Client: What surface does the nanobody cover on this Streptomyces DUF6086 family protein?

Target: MSYTFEIDDEIVWGPANQVGNLYVGMINAVASTLKLPTGLEPNGDDLYSVDPVVFGTLVKQMLAMYTSSSHPYMHMLLDGVLPISLAMLERCGGKITIETAEQAEYFSRYREMDLPMTGKRPQ

Starting nanobody: QVQLQESGGGLVQAGDSLRLSCAASGRSFGAYSMGWFRQAPGKEREFVAGIYSLTDEKHYADFVKGRFTISRDNVKNTVYLQMNSLKPEDTAVYYCAALQTPRRLDREEDYGYWGQGTQVTVSS

Modelled complex:
């Protein structure tokens, strides 16, 4: 079995079960901390539908928390979820306006990451 | 899936301008980062310009900086390449391509969907 995140029956991300389960647990904790909904709706066994507006709001707040903080532990914790969440949002057709130099610097690093975020499962 | 069709190529004189279009069909056009590549006879295909879907950040190959501009219209599901101050060295088949990952825009192997190409010929 595998986890699947989708929008309109298109796969956004299809990780292995343990990876998907961990991501959902981590994103729920971040959403609780930010007092926001996730935008990830269960829609079957290990299947989530992505609401790009709600999920996009959460991801934007995660980015804001990351780029406004100098705390190394905040960065370490968010490094576990923010790159994956940005990649998912991009594949959902979400949009982020870069408004600060810190955000531009973050995206420069993000674009250097080699994230294998395909619509198909790895072989 | 997305299907791509380039248009706007042709024969022009050096110094002229030309606007290439790439019409996309299929769901989720807005989710794709888009790239333009070109291939001259006997040469490897090379990156020209790209635009990210998430942030609209744009990247250009060094040889085209300042002369070409990439843009996108998500209402018309179309990507454009405005080419100004054309040179005979710009003669090539130009390809539109789509990328669904958050990788660099200039890696040809990362693009999963390709158009048929449109010929641009610049005479001296």
């Amino acid at each position: 079995m595998s986890y699947t995140f989708e929008i309109d029956d298109e796969i956004v991300w299809g990780p292995a079960n343990q990876v998907g389960n961990l991501y959902v647990g981590m994103i729920n904790a971040v959403a609780s901390t930010l007092k926001l909904p996730t935008g990830l709706e269960p829609n079957g066994d290990d299947l989530y539908s992505v609401d790009p507006v709600v999920f996009g709001t959460l991801v934007k707040q995660m980015l804001a928390m990351y780029t406004s903080s100098s705390h190394p532990y905040m960065h370490m914790l968010l490094d576990g979820v923010l790159p994956i969440s940005l990649a998912m949002l991009e594949r959902c057709g979400g949009k982020i306006t870069i408004e600060t130099a810190e955000q531009a610097e973050y995206f420069s690093r993000y674009r250097e990451m080699d994230l294998p975020m395909t619509g198909k499962r790895p072989q | 899936q997305v299907q791509l069709q380039e248009s706007g190529g042709g024969l022009v004189q050096a110094g002229d301008s030309l606007r290439l279009s790439c019409a996309a069909s299929g769901r989720s056009f807005g989710a794709y980062s888009m790239g333009w590549f070109r291939q001259a006879p006997g040469k490897e295909r090379e990156f020209v310009a790209g635009i990210y879907s998430l942030t609209d950040e744009k990247h250009y190959a060094d040889f085209v900086k300042g002369r070409f501009t990439i843009s996108r219209d998500n209402v018309k599901n179309t990507v454009y390449l405005q080419m100004n101050s054309l040179k005979p060295e710009d003669t090539a088949v130009y390809y539109c391509a789509a990328l669904q990952t958050p990788r660099r825009l200039d890696r040809e192997e990362d693009y999963g969907y390709w158009g048929q190409g449109t010929q641009v010929t610049v005479s001296s």

Consultant: It mainly covers two helices near the target's C-terminus and their adjoining loops, where charged and hydrophobic side chains mix. Nothing here is measured: structures and outcomes alike come from a model's assessment of the interface. Nanobody numbering is sequential.

Client: What about L to I at position 54 and T to D at position 55, in CDR2?

Consultant: The pair is predicted to be very damaging against the starting baseline, with no reliable pose. Binder L54 nestles against target L89, I96 and F107, while T55 meets target I98 and F107. Altered branching or added charge may disturb this hydrophobic patch.

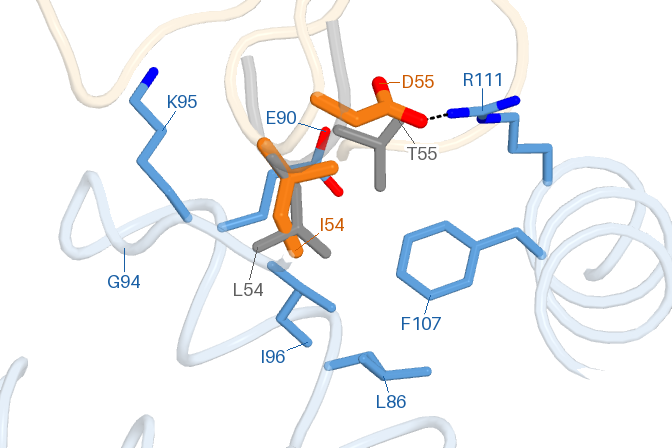
Mutations to I54 and D55 near target I96 and F107, with old side chains gray, new ones orange and target residues blue. Each close-up shows one of several predicted models, with close polar atoms joined by dashes; only those that persist from model to model count as bonds in the text.

Client: And S to G at position 28, in CDR1?

Consultant: That is predicted to be tolerated, and the baseline stays. The serine's hydrogen bond to target E10 disappears, so it seems dispensable.

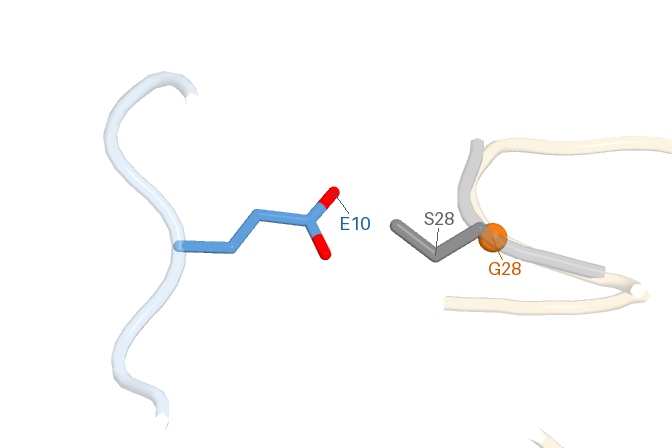
The mutation to G28 beside target E10.

Client: How about L to V at position 54, with T to S at position 101 in CDR3?

Consultant: By the model, this candidate is far less likely to bind and has no dependable placement. Binder T101 only grazes target L115, so shortening the well-packed leucine is the likelier cause.

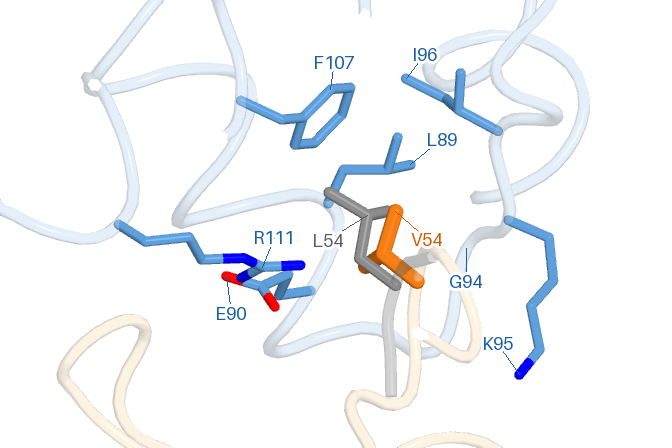
The mutation to V54 near target L89, I96 and F107.

Client: What does Q to W at position 100 do in CDR3?

Consultant: It is predicted to be advantageous and becomes the baseline. Glutamine contacts only target R91. Tryptophan also lies against target V12 and G119 through P122, with a backbone hydrogen bond to G119. Its broad ring probably fills space that glutamine leaves open.

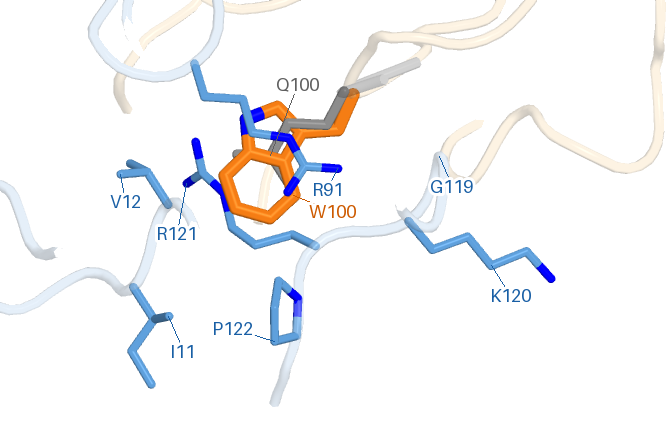
The mutation to W100 among target V12, R91 and G119 through P122.

Client: Then G to S at position 30 in CDR1, with W to Q at position 100?

Consultant: The model makes binding less likely. Binder position 30 keeps its backbone hydrogen bond to target K95, but glutamine gives up the ring's packing, which probably explains the decline. W100 stays.

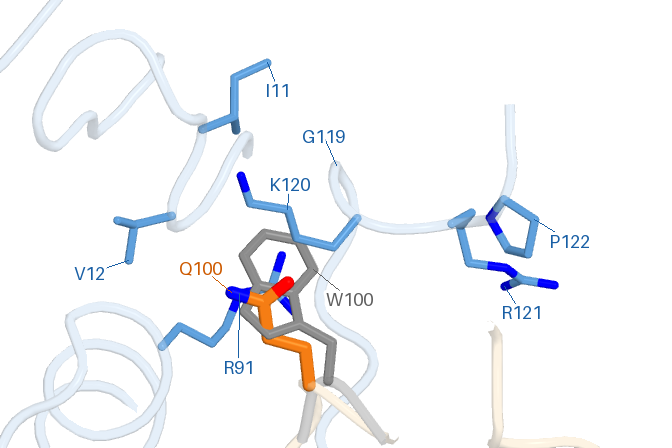
The mutation back to Q100 near target R91 and P122.

Client: Take S to L at position 33 in CDR1, plus P to A at position 102 and R to P at position 103 in CDR3.

Consultant: Together they are predicted to be damaging. L33 gains packing with target E90, and P103 with target Y110, R111 and L115. That apparently cannot offset losing P102's contact with target A87, R103's salt bridge to target D114 and a hydrogen bond from binder S53 to target E90.

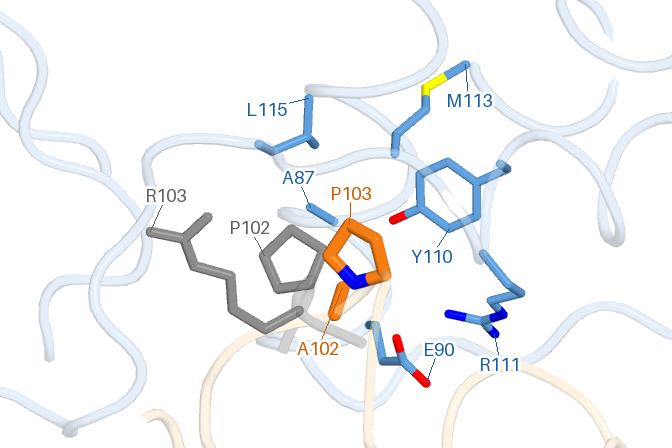
Mutations to P103 and A102 near target A87, Y110 and L115, with the old binder laid onto the new pose.

Client: What of S to F at position 33, with S to Y at position 53 in CDR2?

Consultant: Binding is much less likely, by the model, and no convincing pose emerges. Both serines adjoin target E90, and S53 hydrogen bonds to target E90 and K95. Two aromatic rings may crowd this polar spot.

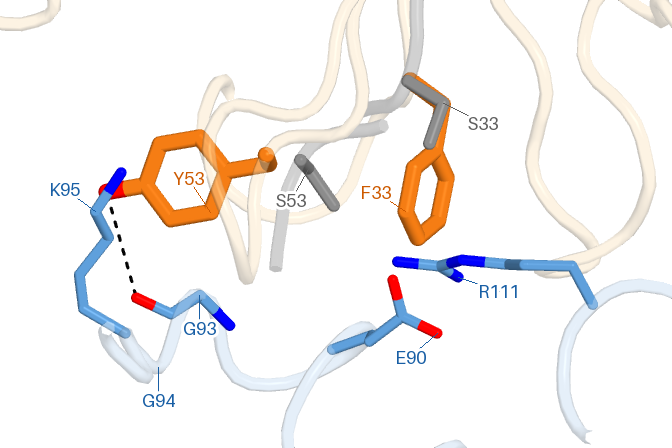
Mutations to Y53 and F33 around target E90 and K95.

Client: And A to N at position 31 in CDR1, T to Y at position 101 and R to Y at position 103?

Consultant: This set is predicted to be damaging. Binder position 31 shifts from target R91 to G93, and both tyrosines reach target L115. The salt bridge to target D114 and W100's bond to target G119 vanish, but no single mutation can be blamed.

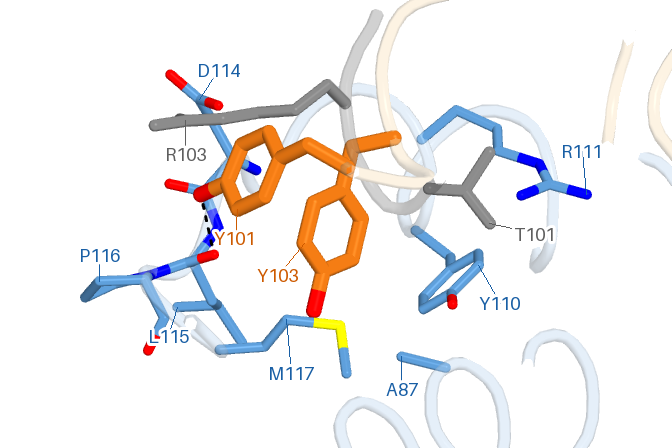
Mutations to Y103 and Y101 near target D114, L115 and M117.

Client: What about G to K at position 112, in CDR3?

Consultant: It leaves the nanobody less likely to bind, by the model. Glycine skims target G119 and K120, whereas lysine merely brushes target P122, and W100 loses its bond to target G119. Glycine's size or flexibility may suit this loop.

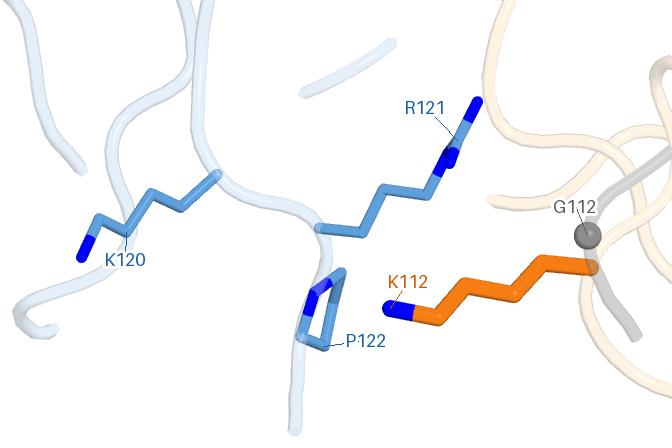
The mutation to K112 beside target K120, R121 and P122.

Client: Consider A to V at position 31, Y to F at position 52 in CDR2 and R to F at position 104 in CDR3.

Consultant: The combination is predicted to be damaging. F52 still rests on target R111, F104 gains packing with target E112, and position 31 moves from target R91 to G93. W100 trades its hydrogen bond to target G119 for one to R91. These contacts give no clear explanation.

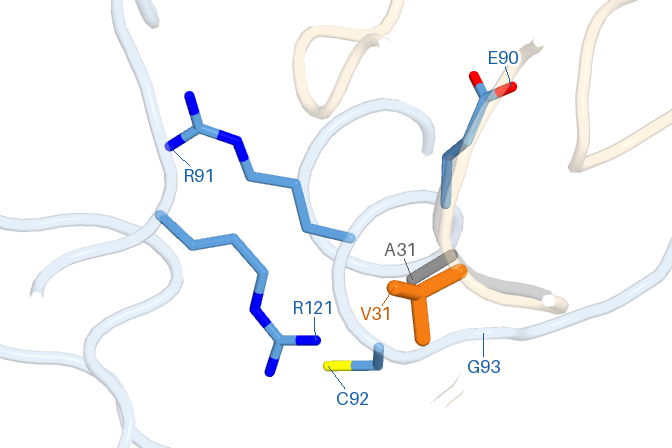
The mutation to V31 near target R91 and G93.

Client: How about Y to E at position 52, L to W at position 54 and, in CDR3, D to Y at position 110?

Consultant: The model finds this far less likely to bind and cannot place it confidently. Binder D110 hardly meets target G119, so suspicion falls on removing Y52's ring from target R111 or forcing tryptophan into the leucine's niche.

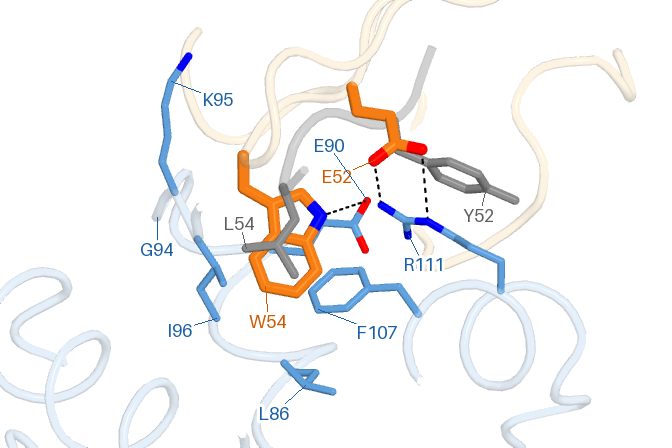
Mutations to W54 and E52 near target I96, F107 and R111.

Client: And L to Y at position 54 with W to Y at position 100?

Consultant: That is predicted to be severely damaging, again without a trustworthy pose. Two extensively packed residues change together. Every replacement of L54 accompanies a large drop, suggesting its shape matters, though none is tested alone.

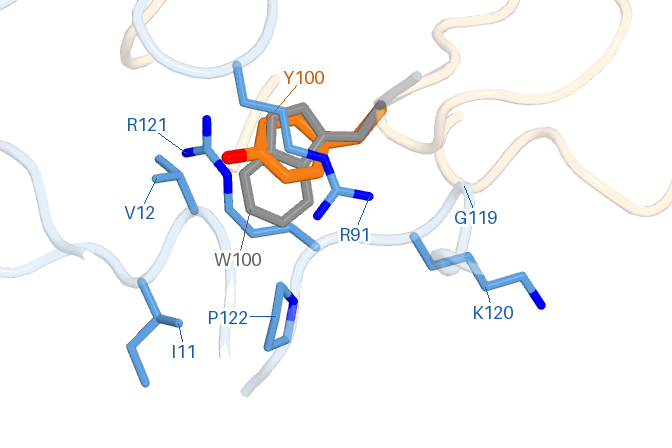
The mutation to Y100 near target R91 and P122, with the candidate laid onto the earlier design's pose.

Client: What about G to I at position 30, R to G at position 103 and R to H at position 104?

Consultant: This candidate is more likely to bind, by the model, and all three mutations join the baseline. Position 30 exchanges a backbone bond to target K95 for packing against G93. H104 hydrogen bonds to target R111's backbone and leans on E112, both of which arginine only grazes. These gains may outweigh losing R103's salt bridge to target D114 and W100's bond to target G119, so neither appears essential.

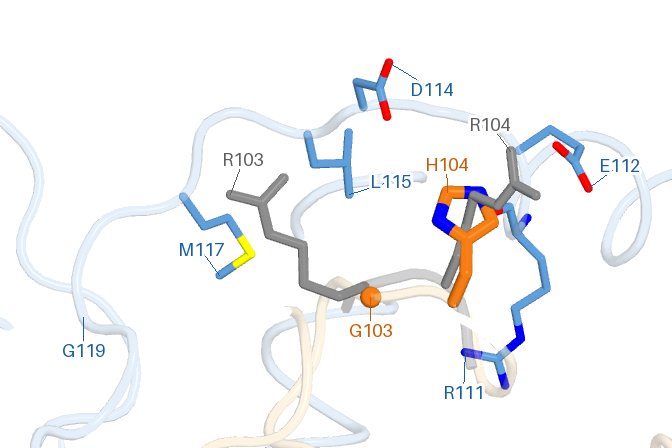
Mutations to G103 and H104 near target R111, E112 and D114.

Client: What does T to S at position 101 do alone?

Consultant: It is predicted to be tolerated, leaving the baseline unchanged. Serine keeps the hydrogen bonds to target E90 and R91 but sheds packing against A87 and R91. Binder R107 gains a salt bridge to target D114, while binder Y32 loses target R121, perhaps an even trade.

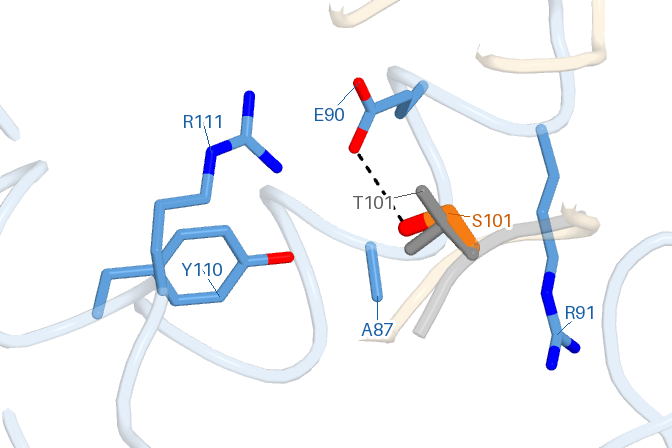
The mutation to S101 beside target A87, E90 and R91.

Client: And S to G at position 28 together with T to S at position 101?

Consultant: The pair is predicted to be advantageous and is carried forward. G28 drops the hydrogen bond to target E10, while binder S101, R107 and Y32 behave as in the previous candidate. Each mutation alone is neutral, G28 on an earlier baseline, and the contacts do not explain their joint benefit.

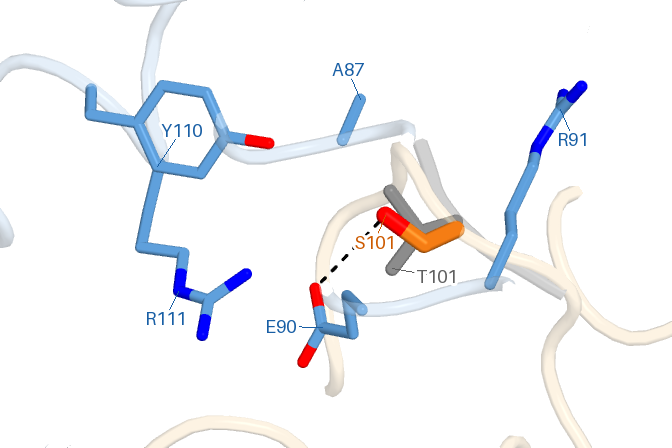
The mutation to S101 near target E90, R91 and Y110.

Client: Which design is best overall?

Consultant: This latest baseline, carrying G28, I30, W100, S101, G103 and H104, is far more likely to bind than the start, by the model.

Final nanobody: QVQLQESGGGLVQAGDSLRLSCAASGRGFIAYSMGWFRQAPGKEREFVAGIYSLTDEKHYADFVKGRFTISRDNVKNTVYLQMNSLKPEDTAVYYCAALWSPGHLDREEDYGYWGQGTQVTVSS

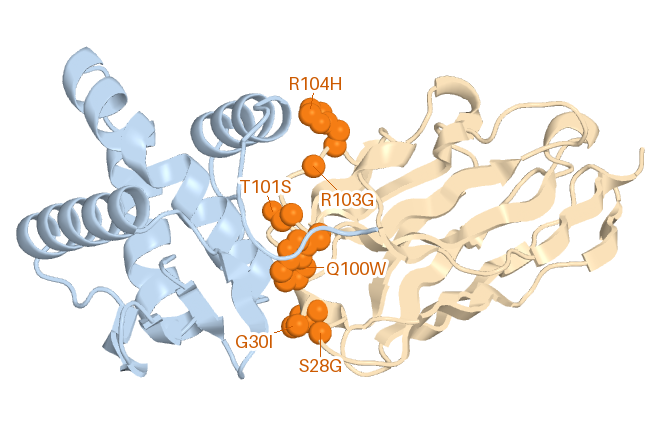
The whole final complex, with the target pale blue, the binder pale orange and side chains that differ from the start as orange spheres.

Client: So what does this target want from a binder?

Consultant: The predictions favor keeping CDR2 intact: leucine at 54 against target L89, I96 and F107, threonine at 55 beside target I98, and an aromatic Y52 and acidic E57 meeting target R111. Small hydroxyl side chains at binder positions 33, 53 and 101 suit target E90.

In CDR3 they favor tryptophan at 100 against target R91 and P122, the only gain traced to a single mutation, while binder R107 pairs with target D114. I30, G103 and H104 are supported only as a group, and G28 and S101 as a pair.

They argue against lysine at binder position 112 and, on evidence from combined mutations, against replacing L54 or W100 or putting bulkier residues at 31, 33 and 53.